Editing a nanobody against a Mageeibacillus indolicus glyoxalase family protein

The target is a glyoxalase/bleomycin resistance/dioxygenase family protein from Mageeibacillus indolicus.

Target sequence: MNMKPIVLDAIVLDSPDVRLLTEFYARLLSWKIDFINDETCGRVSSPNGGCKILIQLNKIYERPIWPEQKQSQQQQAHLDFELQNQEEMKIAIQHALGCGATMAKEQFGYNKSKQAYSWVTLIDPVGHPFCFVIW

Starting nanobody, numbered sequentially along the chain: QVQLQESGGGLVQAGGSLRLSCAASGSISGIFFTGWYRQAPGKEREFVAAILDDGITFYADSVKGRFTISRDNAKNTVYLQMNSLKPEDTAVYYCAVFILTGDFYDYWGQGTQVTVSS

Folding the sequences together gives this model.
């Protein structure tokens, strides 16, 4: 007996400020805000469908440290957003900074043989790392 | 290390124009883009305009059609031409350069005041 494939509906991110982070991802990705419910939960979704991003209030939030350090709050997962080429990458980085992201100081995605970045790591306004990637 | 010097701010009447300059010196290879940001009293710093290393420009919606960013590579200087100025453009304007040549580096100027009187 084979189960039907289960859909991954959403990934959930903690935030000390649900509206701030929900609005950030909506602007960053040009996605729709589905709701912000009593400032405890928010969701954004792509016009093209797929996995959603939920934002969940954490009143005792501790900002993650990246790259990882022992005995610090470490990120356990992050989001990769796929782009098509280096020109799109440059535009996306500038756009993300304008939305309130910061660049991670250390960057590990430079591909010397292509003389180009395969990924660049940024930090969202509450400290979650995320990447723009080109596969 | 990169040092940035903004200039060109001042007091101007609404409808007037100013041109800001951002001169870069030091280790300027690898600049990925240069941007202008502004901060009004009691507000968060906001994006104004940017020019990428390949010359592509980007503008905040509030300044499109009024402001033009440009670059003179011989002088290592980026300009912000601000036309049709409004009182809501009053702010301290900061130049920033962003370098991505392995690790990431950002460098900021001290800012130049722009005041638009009605």

All structures and binding effects described here are computed predictions, not measurements.

1. The first variant is F98I, in the binder's CDR3, where the phenylalanine rests against target L97. Introducing F98I lowers the predicted affinity, so the starting design remains the incumbent. The variant has no reliable modelled pose. Isoleucine is still hydrophobic but is shorter and branches near the backbone, so it may fail to cover L97 as the ring does.

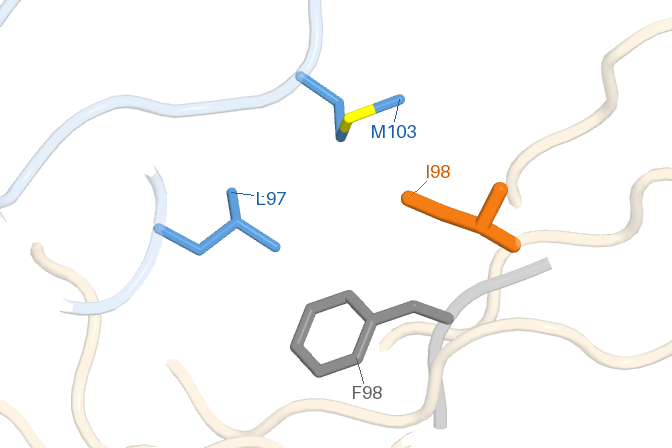
F98I beside target L97 and M103, with the old side chain in gray, the new one in orange and target residues in blue. In every panel, a dashed line is a polar contact in that particular model; only those that persist from model to model count as bonds in the text.

2. Next come L100Y and F104Y together, both in CDR3. Binder L100 sits among target M103, Q107, Y117 and V120, while binder F104 touches target M103 and shares a backbone hydrogen bond with target K105. The predicted outcome is a looser binder than the incumbent, and both edits are dropped. The new pose is uncertain. Each tyrosine adds bulk and a hydroxyl that could be costly to bury, but the pair does not show which is responsible.

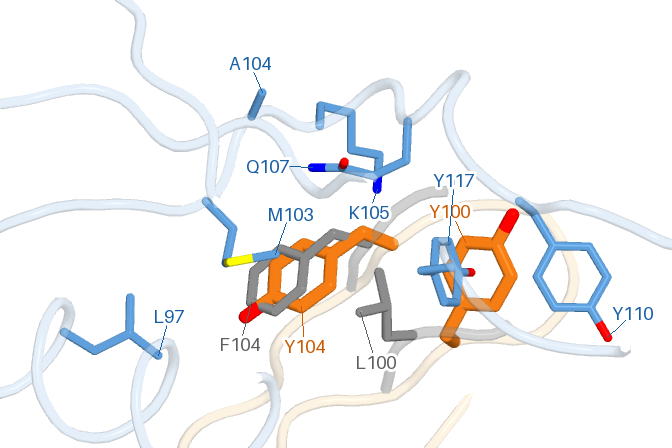
L100Y and F104Y laid onto the earlier design's pose, with target L97, M103, A104, K105, Q107, Y110 and Y117.

3. D53F replaces a CDR2 aspartate that forms a salt bridge with target K90. Computationally, this variant binds less favorably than the incumbent and is set aside. It cannot be placed on the target with confidence. A phenyl ring offers no negative charge to the lysine, so losing the salt bridge is the likely cost.

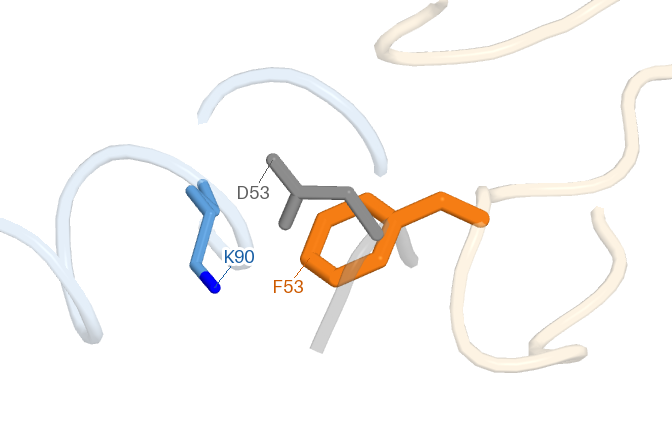
D53F with target K90.

4. This variant combines D54I in CDR2 with L100S in CDR3. Binder D54 lies near the similarly charged target E87, and binder L100 contacts target M103, Q107, Y117 and V120. Introducing the pair reduces the expected affinity, and the incumbent stays. No dependable pose emerges. Any relief of charge repulsion may be outweighed by losing the leucine's packing, though neither edit is tested alone.

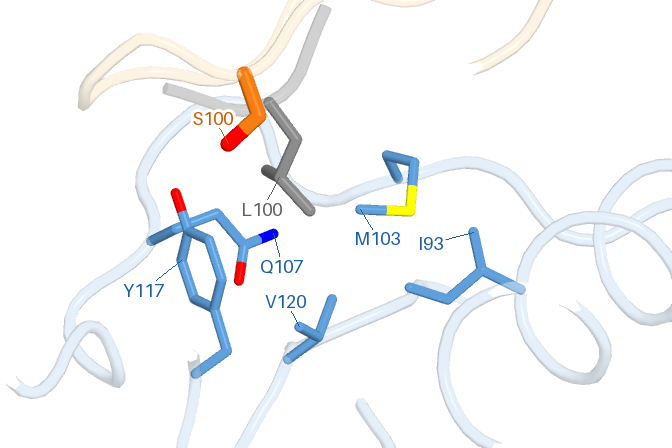
L100S laid onto the earlier design's pose, with target I93, M103, Q107, Y117 and V120.

5. D53H puts histidine at the CDR2 position that pairs with target K90. The prediction for this variant is looser binding than the incumbent, so the aspartate stays. Its placement is unresolved. Histidine is polar but mostly neutral, and together with D53F this suggests that the position needs an actual negative charge.

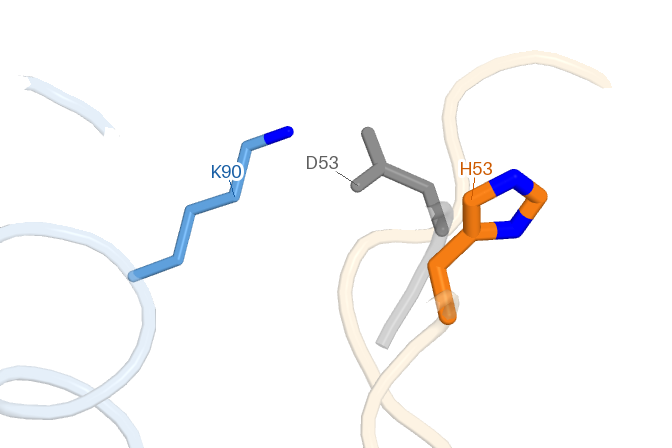
D53H with target K90.

6. L52S swaps a CDR2 leucine, which leans on target K90 and Q94, for a small polar residue. In the computation, the binder carrying L52S compares favorably with the incumbent and takes its place. The serine makes no consistent target contact, and binder L100 loses its contact with target Q107, so the contacts do not explain the gain. One possibility is that leucine crowds two polar side chains that do better with more room.

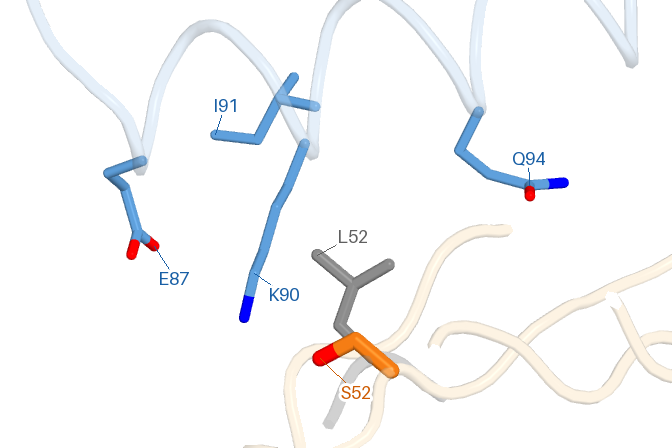
L52S with target E87, K90, I91 and Q94.

7. On the L52S background, D103E lengthens a CDR3 aspartate that hydrogen-bonds to the backbone of target Q107. Introducing D103E lowers the modelled affinity, and the edit is not kept. The glutamate loses that bond and sits near the negative target E106. Binder L100 regains target Q107 and binder F104 adds a backbone hydrogen bond to target K105, but these apparently do not offset the lost bond and the repulsion.

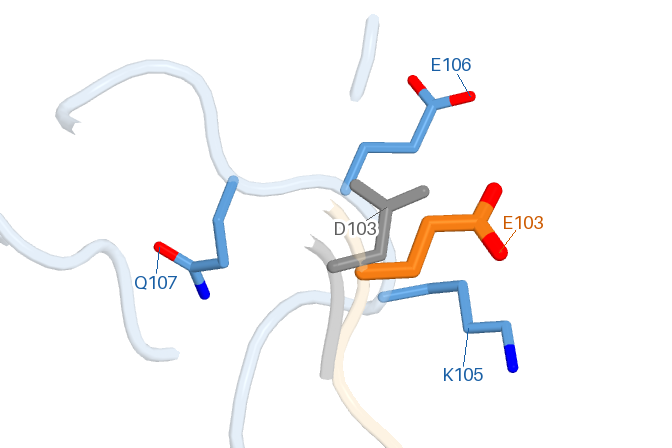
Binder edit D103E with target K105, E106 and Q107.

8. F32Y in CDR1 arrives with A50P in CDR2. Binder F32 lies against target K90 and I93, while binder A50 has no stable target contact in the incumbent. The predicted outcome is a tighter binder, so the incumbent now carries F32Y, A50P and L52S. Y32 keeps the old ring's contacts, and P50 meets target Q94. Elsewhere, binder F33 gains target I93, binder Y37 hydrogen-bonds to target Q94 and binder S52 reaches target K90, while binder F47 leaves target G98. A closer fit along this target helix probably accounts for the gain, but neither edit can take the credit alone.

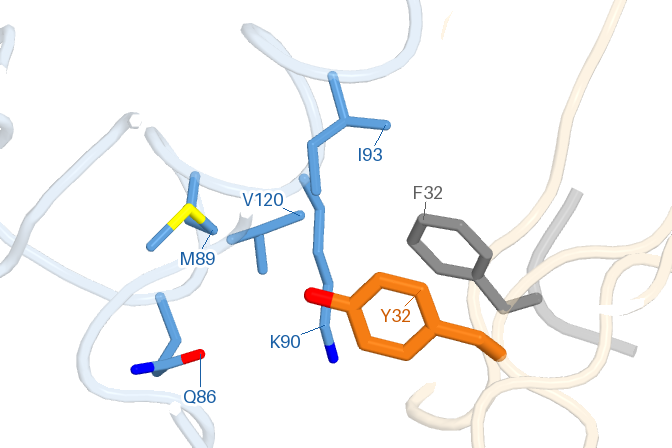
F32Y with target Q86, M89, K90, I93 and V120.

9. The next variant pairs D53R in CDR2 with Y105M in CDR3. Binder D53 holds the salt bridge to target K90, and binder Y105 rests on target K105. Computationally, it binds far less favorably than the incumbent and is discarded. There is no trustworthy pose to inspect. Arginine would put a positive charge beside K90, a plausible penalty given the other edits at position 53, although losing the tyrosine may also contribute.

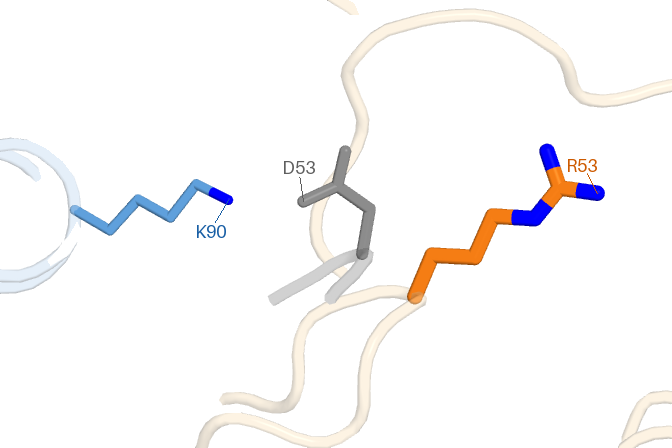
D53R laid onto the earlier design's pose, with target K90.

10. Here F33Q in CDR1 is combined with S52L in CDR2. Binder F33 spans target K90, I93 and Q94, and binder S52 touches K90. Introducing both sharply lowers the predicted affinity, and neither is kept. The binding geometry is uncertain. Glutamine gives up a broad hydrophobic face, and leucine reverses an earlier favorable edit, so either or both could be responsible.

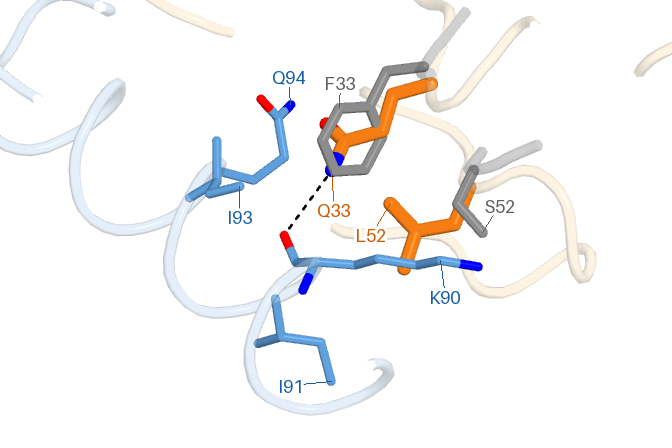
F33Q and S52L with target K90, I91, I93 and Q94.

11. L100P and F104Y both alter CDR3. Binder L100 now contacts target Q107 and Y117, while binder F104 lies on target M103 and hydrogen-bonds through its backbone to target K105. The prediction is a far looser binder, leaving the incumbent in place. No pose is well supported. Proline removes a backbone NH and could distort the loop. F104Y has now appeared in two unfavorable pairs, but always with an edit at position 100, so its own effect is unknown.

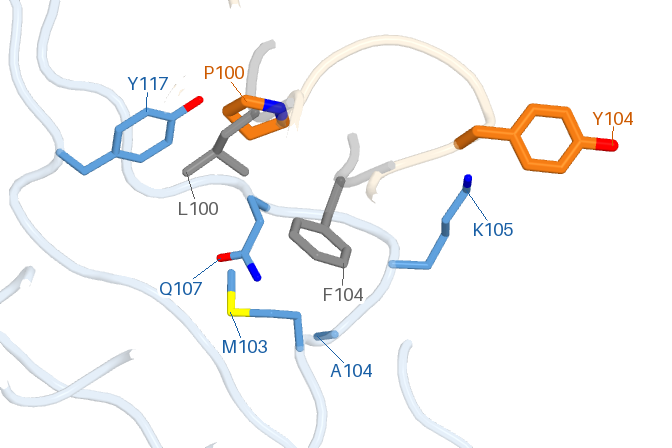
L100P and F104Y laid onto the earlier design's pose, with target M103, A104, K105, Q107 and Y117.

12. This variant carries F58G in CDR2 and Y105F in CDR3. Binder F58 covers target I91 and Q94, and binder Y105 touches target K105. Its computed binding is much less favorable than the incumbent's, and both edits are dropped. Neither new residue holds a lasting target contact. Binder Y37 loses its bond to target Q94 and binder S52 leaves target K90, although binder F47 and I56 pick up target G98 and I91, respectively. Removing a whole ring seems the larger disturbance, but the missing tyrosine hydroxyl could matter too.

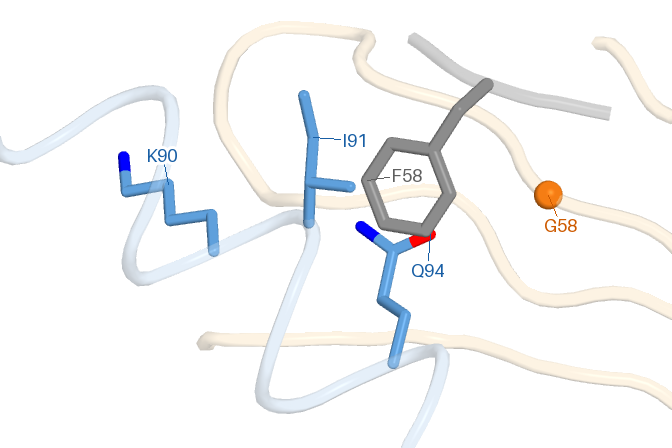
F58G with target K90, I91 and Q94.

13. F58W enlarges the CDR2 ring that sits on target I91 and Q94. Introducing F58W lowers the expected affinity, so phenylalanine stays. Tryptophan touches the same residues, but binder F33 loses target K90 and binder F98 loses target L97. The larger ring may be accommodated at the expense of packing elsewhere along the helix.

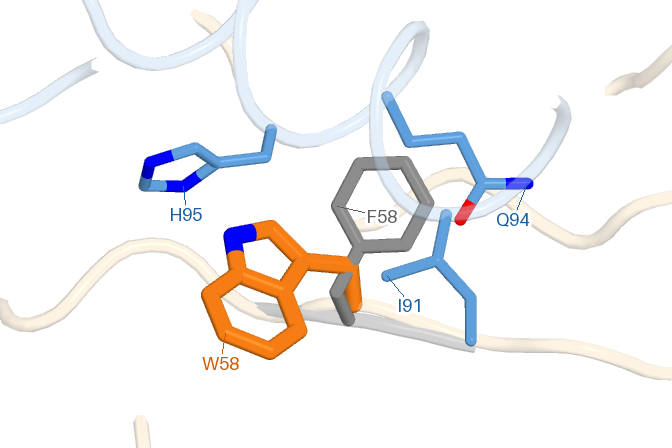
F58W, with the old binder laid onto the new pose, beside target I91, Q94 and H95.

14. D103Y replaces the CDR3 aspartate, which in this incumbent lies close to the like charge of target E106. The modelled outcome is much looser binding, and the incumbent is unchanged. The variant has no convincing pose. Simple charge repulsion would argue for removing the acid, so that contact does not explain the result.

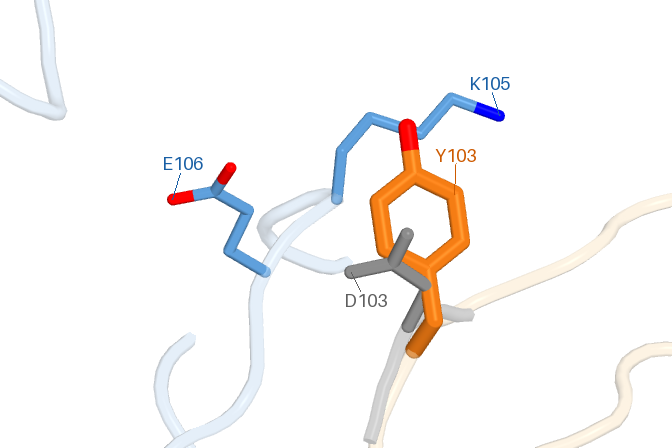
Binder edit D103Y with target K105 and E106.

15. D103Q puts a neutral amide at the same binder position near target E106. Computationally, this variant binds far less favorably than the incumbent and is not carried forward. Its placement is also unreliable. Since glutamine is much smaller than tyrosine, aromatic bulk alone is an unlikely explanation, and the lost carboxylate is what the two share.

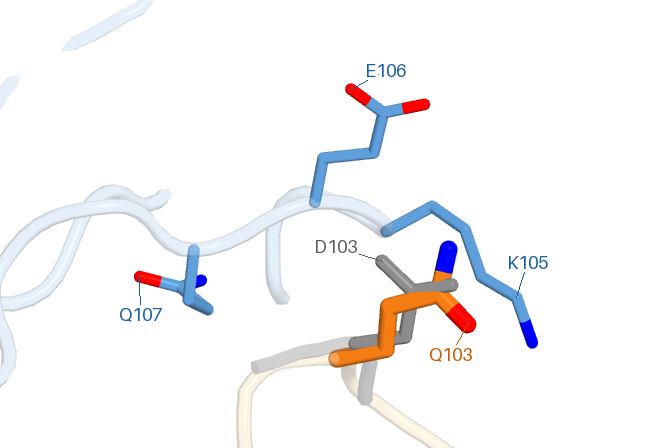
Binder edit D103Q with target K105, E106 and Q107.

16. D103E returns on the current background, where the binder's aspartate neighbors target E106. Introducing it leaves the predicted affinity about the same, and the incumbent keeps D103. Glutamate sits near E106 as well. Its advantage over the similarly sized glutamine suggests that negative charge matters, though the contacts do not show why. The extra length may have cost more in variant 7 because aspartate then had a bond to target Q107 to lose.

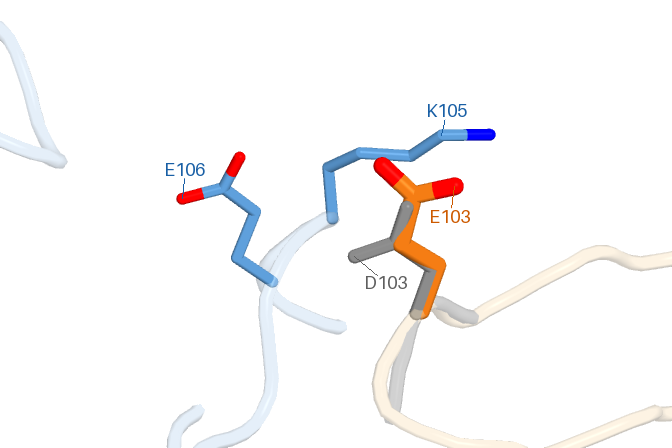
Binder edit D103E with target K105 and E106.

17. P50N replaces the CDR2 proline that rests against target Q94. The predicted outcome is a far tighter binder, which becomes the incumbent. Asparagine keeps the packing and hydrogen-bonds to both the side chain and the backbone of Q94. The pose shifts: binder F33 gains target L97, binder F47 regains target G98, and the backbone of binder I56 bonds to Q94. In exchange, binder Y32 leaves target I93, binder Y37 loses its bond to Q94 and binder S52 leaves target K90. The likely advantage is an amide that can both donate and accept hydrogen bonds, which the side chains of alanine and proline cannot do.

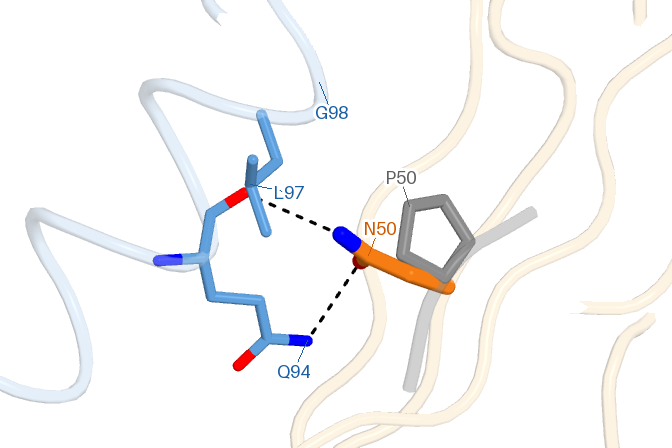
P50N, with the old binder laid onto the new pose, beside target Q94, L97 and G98.

The best design overall is variant 17, which carries F32Y, A50N (by way of proline) and L52S. It has a confidently modelled interface and is predicted to bind far better than the starting nanobody.

Final sequence: QVQLQESGGGLVQAGGSLRLSCAASGSISGIYFTGWYRQAPGKEREFVANISDDGITFYADSVKGRFTISRDNAKNTVYLQMNSLKPEDTAVYYCAVFILTGDFYDYWGQGTQVTVSS

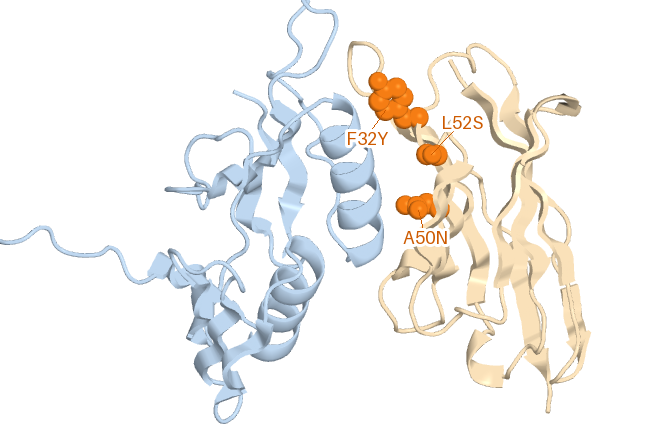
The whole final complex, with the target in pale blue, the binder in pale orange and side chains that differ from the start as orange spheres.

For this target, the predictions favor a binder that satisfies Q94 with hydrogen bonds and covers the surrounding helix with hydrophobic side chains. Binder N50 and the I56 backbone supply those bonds. Around them, binder F33 spans target K90, I93, Q94 and L97, and binder F58 covers target I91, Q94 and H95. Binder Y32, F98 and framework F47 meet target K90, L97 and G98, respectively. Size matters here: phenylalanine is preferred to tryptophan at binder position 58 and to isoleucine at 98, and serine to leucine at 52.

The predictions also favor acids facing target K90, which forms salt bridges with binder D53 and D54 in the final model, with the clearer evidence for D53. In CDR3, binder L100 and F104 provide hydrophobic packing around target M103, and the backbone of binder G102 bonds to target Y117. Binder position 103 does best with an acid, despite having no evident partner.

The edits to avoid, on these predictions, are those that remove the negative charge at binder position 53 or 103. Stripping the rings from binder position 33 or 58, or replacing L100, also looks unfavorable, though that evidence comes only from paired edits.